The binding site on this PIG-L family deacetylase, from unclassified Acidobacteriota, posed a mixed chemical problem. Built mostly from loops, it set aromatic and aliphatic side chains among many acidic ones, so a binder had to cover greasy surface while accommodating nearby charge. Every structure and binding effect here came from computational prediction, not measurement.

Target sequence: MWIVGASASGPSRGSARPAWSTSTSRSIFVSWRSIVVDRPLAGRTVLAVFAHPDDESLACGGTLARLADAGARVVLLCGSRGESGSISDPALVPDGDLAGVRTRELAEAAAVLGIADAIVLDHPDGDLRWDDVTEFHEEIVAALYQYRPDAVITFAEDGLYWHLDHIGVHERTYTAVKTLGAGAPPLFYVTMPKGVMRKIAEAAHAKGGALPDASFWGIEPDAFGDAAIPPTFSIDVRDWVPRKLAALRCHRTQMGPNNPIAWIDEDEARRWLGSEYFRRSPLESDTAESVLEQLGEPVASS

Starting minibinder: MIKRASVFKKKDGVFYSLAIQFNEETKIFKVKGFAPSENFKKSFIGELKIPLTGDLEKDVERVAEIIIEKAKKL

Here is the predicted structure of the unmutated complex.
Amino acid sequence: MWIVGASASGPSRGSARPAWSTSTSRSIFVSWRSIVVDRPLAGRTVLAVFAHPDDESLACGGTLARLADAGARVVLLCGSRGESGSISDPALVPDGDLAGVRTRELAEAAAVLGIADAIVLDHPDGDLRWDDVTEFHEEIVAALYQYRPDAVITFAEDGLYWHLDHIGVHERTYTAVKTLGAGAPPLFYVTMPKGVMRKIAEAAHAKGGALPDASFWGIEPDAFGDAAIPPTFSIDVRDWVPRKLAALRCHRTQMGPNNPIAWIDEDEARRWLGSEYFRRSPLESDTAESVLEQLGEPVASS
Amino acid sequence: MIKRASVFKKKDGVFYSLAIQFNEETKIFKVKGFAPSENFKKSFIGELKIPLTGDLEKDVERVAEIIIEKAKKL
């Protein structure tokens, strides 16, 4: 069954905490507004634009889950089905259809994060920066008009670790948002600070994972955040780390022994992935208050 | 069929980011890439054939090594 997702309407989450209190005793019948669960982003929409199944969880899974819990509609536009990615266990892909498997893995991760709509495009994995750039641009513009988001999230210029597809998604999302001019929603860039993935790789190695300098995914851990433009604010996602990890692990084809994230526990993840980092694009945007900055804190200068 | 890989290498303090395509019919590798630590000024595109080992991951790694050595001379 389950109708439960909507009827479980989180009152156990929200209503388990004490109602508003003053120093005076008040009747529970003061008003429903006095006991309504706080959903400050009800009626707001956030569009996240990424390249491959798992990017949404790695880059900002905690933030997406926190936005959803705050009442926002989270929409994901994923540029490819990830068909050129690694396969942790051949038994997960018995028919050789990695695109189909990763599309289903993304649907599971989206459910864990509370993503309302996950749209998976079919641009060739590994060629997003150059192939059909006009089509991808137009698809992002169409999503902007369809969903009318209050904020857009994508990769920063560094694409987390300079992955060419991630850079391509950054470029296409930038140009798409720019076409809306002064009426555009604010655009936010997510990045991972230098050193975070190195610490995760070292923790994985201590548990018997691949060496930190070996090709985890074929990627140097020190590439994450290298030469990146510094973020300006962070969002505390420590309470959403369990969902971030669960979503990452839905991508089972990507969670092989060469992936350092497959080795860390919840406490380690809270330690290293408990903040997610953002910078607002300099693009002209409407004057509406930002839904992301509402949740965030300025990054300390040191 | 086109097989695609993303390859990331550090050589002499420079990170290289490569998009490599292999055409299974022609046996040609097509490589696009750049060195981001050099502000994208070393962008390159190339095509090549190499003797194949039967292990595509190994062959892709060899292609990456060849291309990076050529890019260093630019």

The binder met the site with the strands of a β-sheet. Each step altered the incumbent, the best design up to then, and was compared with it. Site residues numbered 84 and above belonged to the target.

## Step 1: S17N

Binder S17, on strand 2, hydrogen-bonded to the backbone of target W162. With asparagine there, predicted affinity fell sharply. The binder could not be placed with confidence, leaving no contacts to interpret, but the longer amide may not have fitted where a small hydroxyl had.

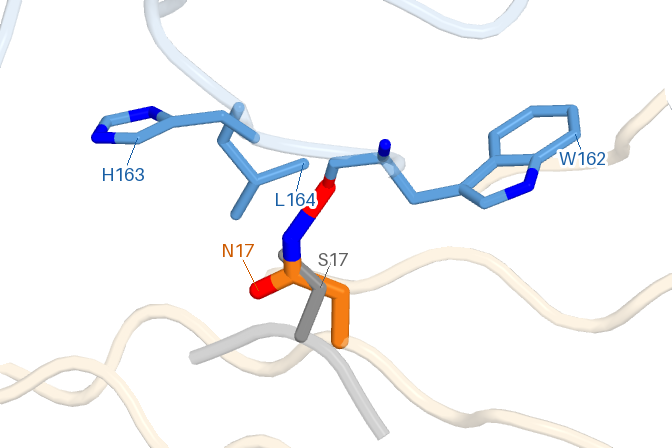
S17N near target W162, H163 and L164, with the old side chain gray, the new one orange and target residues blue. Here and below, any dashes link polar atoms that lie close in one sampled model; some don't hold up in repeat predictions, and the text doesn't count them.

## Step 2: F34L

On strand 3, binder F34 lay against target W162, L164 and I167. The swap brought a large predicted gain, and this design became the incumbent. Leucine kept W162 and L164 but gave up I167. A smaller, more flexible hydrophobe perhaps let the sheet settle better on this patch.

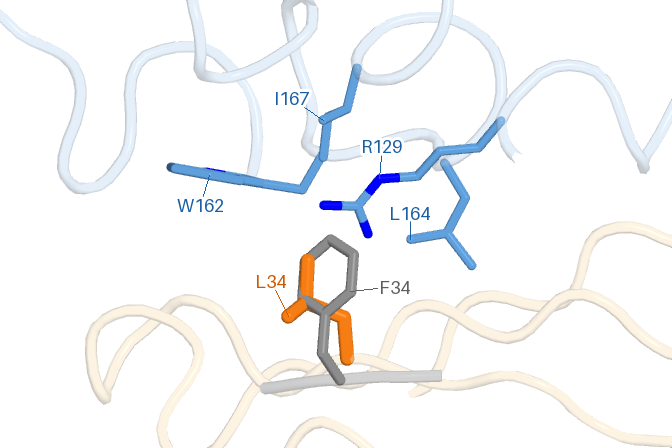
F34L with target R129, W162, L164 and I167.

## Step 3: R4Q+V7L+F8H

All three swaps lay on strand 1. Binder R4 touched target P124 and G126 and made a backbone hydrogen bond to S84, V7 had no lasting contact, and F8 rested on Y161 and H163. The modelled interaction got much weaker.

The binder shifted: Q4 touched only S84, L7 stayed unengaged, and H8 moved to W162, A223 and D226, hydrogen-bonding to the last. Binder Q21 also lost its hydrogen bond to D127. No single swap could be blamed.

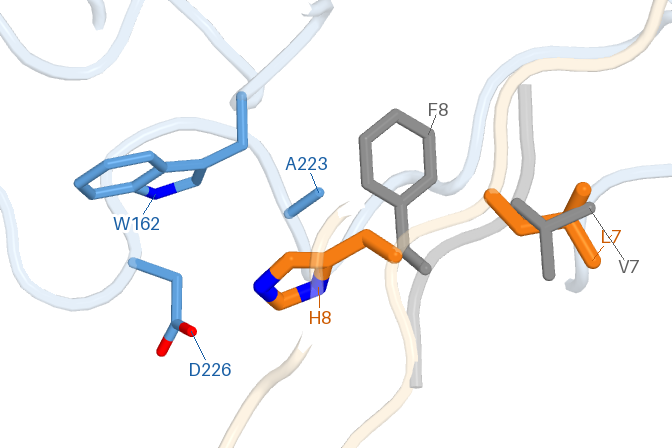
F8H and V7L, with the old binder laid onto the new pose, near target W162, A223 and D226.

## Step 4: A19K

Binder A19, on strand 2, only grazed target G126, W130 and L164. Lysine was predicted to be very harmful, and no reliable pose emerged. Although the site was acidic, this spot probably offered too little room for a long, charged side chain.

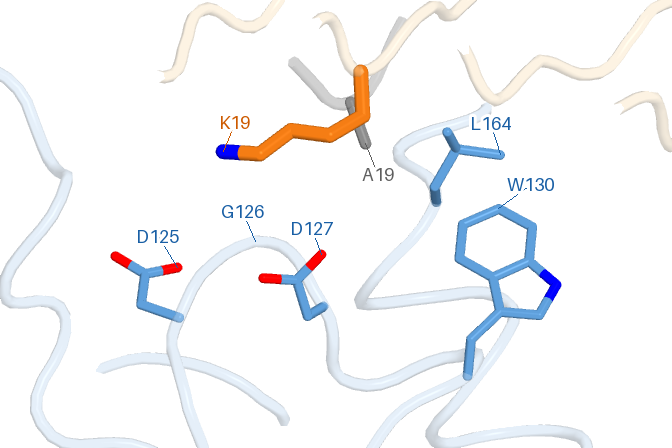
A19K amid target D125, G126, D127, W130 and L164.

## Step 5: P36V

Binder P36 sat on strand 3 against target W162. Predicted affinity rose greatly with valine, which was carried forward. V36 touched the same tryptophan, and binder S6 lost a hydrogen bond to H163, so the contacts did not explain the gain. Valine suits β-strands and restores the backbone NH that proline lacks, which may have steadied the sheet.

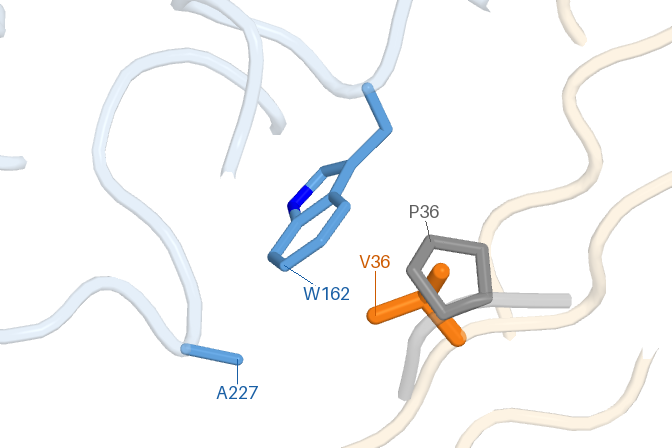
P36V beside target W162 and A227.

## Step 6: K32Y

Binder K32, also on strand 3, lay along target W130. The result was a large predicted loss. Tyrosine still touched W130, and binder R4 even gained a salt bridge to D127. A rigid, neutral ring was presumably a poor substitute for a flexible cation beside a tryptophan surrounded by aspartates.

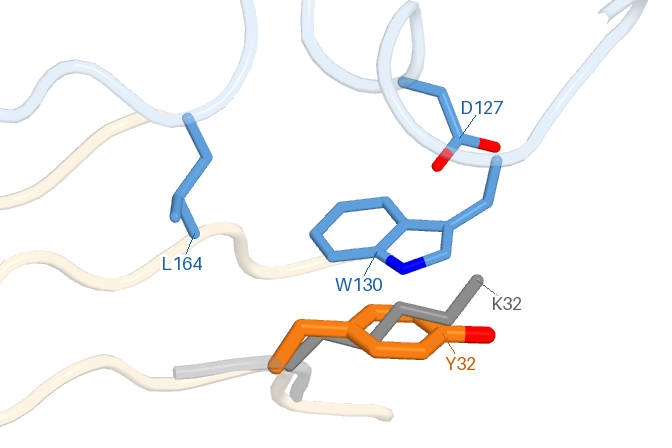
K32Y with target D127, W130 and L164.

## Step 7: L18F+A19V+K41R

On strand 2, binder L18 brushed target L164, and A19 brushed G126, W130 and L164. K41, on strand 4, leaned on W162. Predicted affinity was far lower for the combination.

V19 pressed on L164, F18 still hardly reached it, and R41 only skimmed E157 and W162. The pose shifted, bringing binder K10 near the like charge of target K194. Crowding at position 19 would fit step 4, but these swaps were not separated.

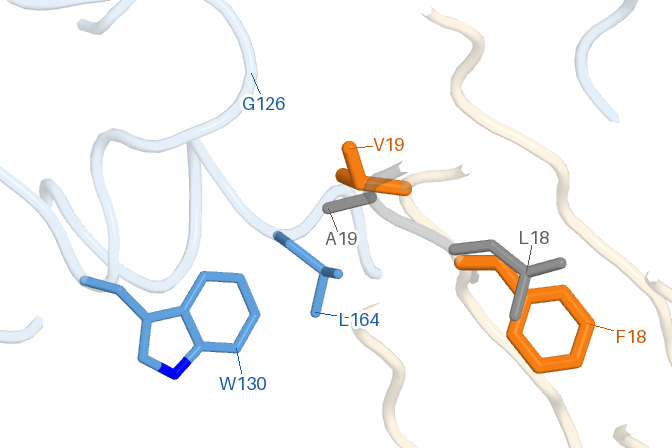
A19V and L18F near target G126, W130 and L164.

## Step 8: K32R

The incumbent's K32 still rested on target W130. Arginine left predicted affinity essentially unchanged, so lysine stayed. R32 kept W130 and formed a salt bridge with D127, while binder E57 and V60 picked up target F216. Read alongside step 6, this suggested that either long cation served here, and that extra contacts need not pay.

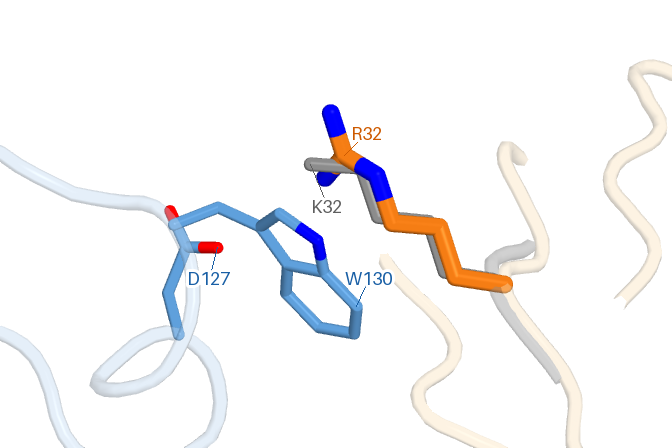
K32R beside target D127 and W130.

## Step 9: F8A

Binder F8 nestled against target Y161, H163 and I219. Without the ring, the modelled interaction became far weaker. A8 retained only I219 of the three and made a backbone-to-backbone hydrogen bond with G218, while binder K10 and F15 stopped packing against E220. New hydrogen bonds apparently could not replace the lost aromatic packing.

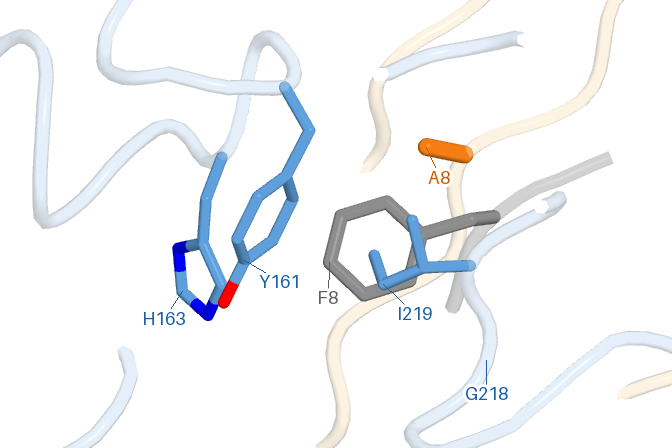
F8A with target Y161, H163, G218 and I219.

## Step 10: F8Y

This swap added a hydroxyl to the same ring, which touched target Y161, H163 and I219. Predicted affinity dropped steeply. Y8 left Y161 and H163 to lie on W162 and I219, and the binder moved, pulling R4 off P124 and G126. The pocket seemed to fit phenylalanine closely, with little tolerance for a polar tip.

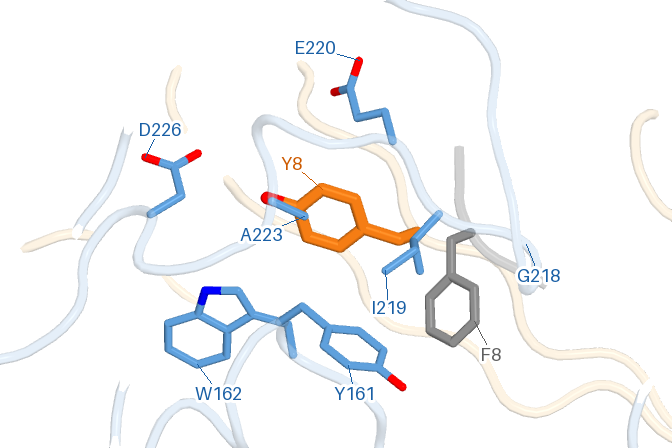
F8Y among target Y161, W162, G218, I219, E220, A223 and D226.

## Step 11: R4Y

Binder R4 stretched across target P124 and G126. Tyrosine was predicted to be strongly harmful. It kept both contacts and added D127, so lost packing was not the explanation. Removing a positive charge beside the acidic loop was a likelier cause.

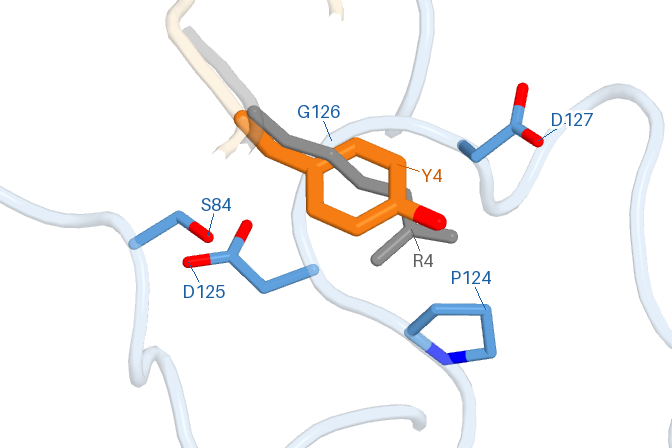
R4Y near target S84, P124, D125, G126 and D127.

## Step 12: L34V

In the incumbent, binder L34 touched target L164. Shortening it gave a large predicted loss. V34 still reached L164, but binder K10 lost E220, and F15 traded D222 and D226 for W162. With phenylalanine apparently too bulky and valine too short, leucine seemed the right size to seat the sheet.

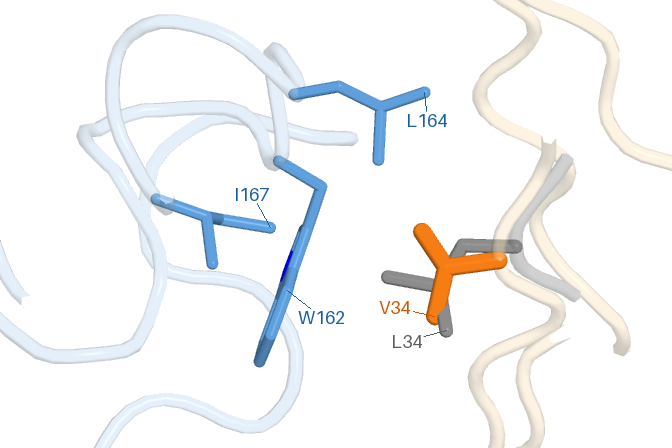
L34V with target W162, L164 and I167.

## Step 13: K10R+Q21R+S43D

Binder K10 on strand 1 touched target E220, Q21 on strand 2 hydrogen-bonded to D127, and S43 on strand 4 had no persistent partner. Predicted affinity was higher, and all three swaps entered the incumbent.

R10 formed salt bridges with E220 and D226. R21 bridged to D127 and D132 while lying on W130, and D43 paired with target R129. Better charge matching probably helped, though no one swap could take the credit.

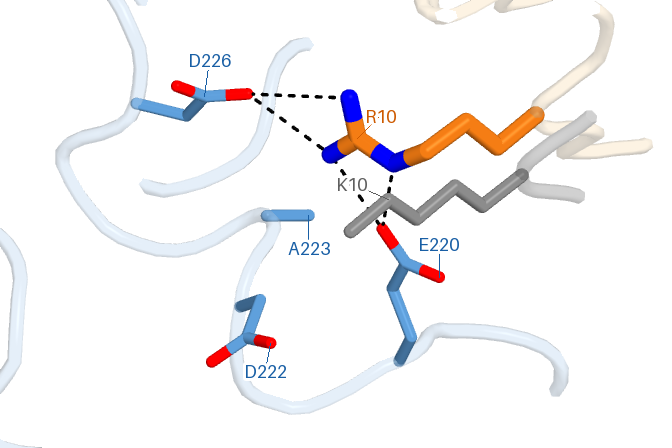
K10R with target E220, D222, A223 and D226.

## Step 14: G33T

Binder G33, on strand 3, made only glancing contact with target L164. Threonine was predicted to be harmless but no better, and was not kept. It had no steady target contact, probably because its side chain pointed toward the sheet's other face.

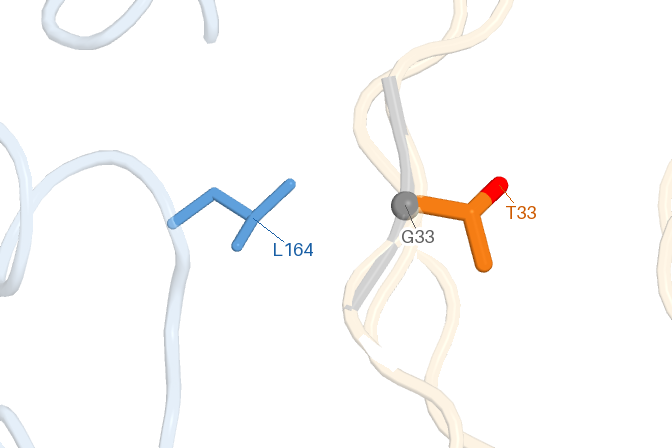
G33T near target L164.

## Step 15: L18V

Binder L18 lay just within reach of target L164. The modelled interaction stayed about as strong, and the incumbent stood. V18 was equally peripheral, although binder S17 stopped packing against L164. Position 18 likely served the binder's core more than the interface.

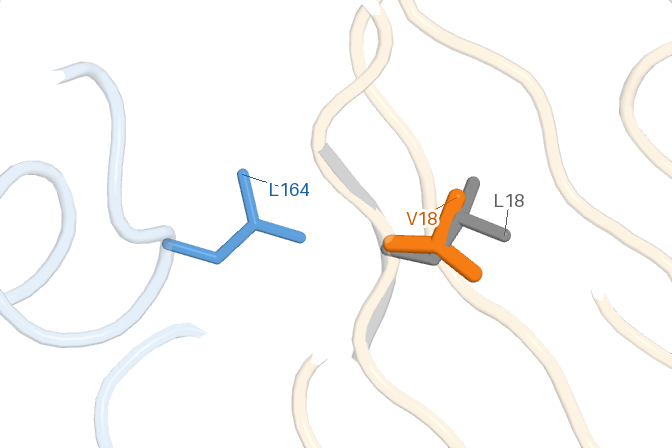
L18V near target L164.

## What the site asked of a binder

The best design carried K10R+Q21R+F34L+P36V+S43D. Its interface was confidently modelled, and its predicted affinity was far higher than at the start.

Final minibinder: MIKRASVFKRKDGVFYSLAIRFNEETKIFKVKGLAVSENFKKDFIGELKIPLTGDLEKDVERVAEIIIEKAKKL

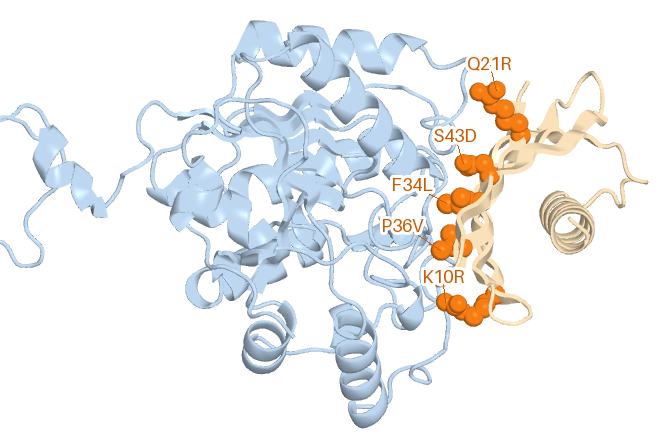
The final complex, with the target pale blue, the binder pale orange and the side chains changed from the start as orange spheres.

The predictions favored a closely fitted hydrophobic center: binder F8 against target Y161, H163 and I219, L34 against W162 and L164, and V36 against W162. Binder F15 also covered W162, though it was never varied. Small residues were preferred at 17, where serine bonded to the W162 backbone, and at 19, where alanine lay against W130 and L164.

Around that center, the predictions favored complementary charge: R4 near target D127, lysine or arginine at 32 over W130, and, as a group, R10, R21 and D43 facing oppositely charged partners. They disfavored tyrosine in place of the cations at 4 and 32, a smaller or more polar residue at 8, the larger residues tried at 17 and 19, phenylalanine or valine at 34, and proline at 36.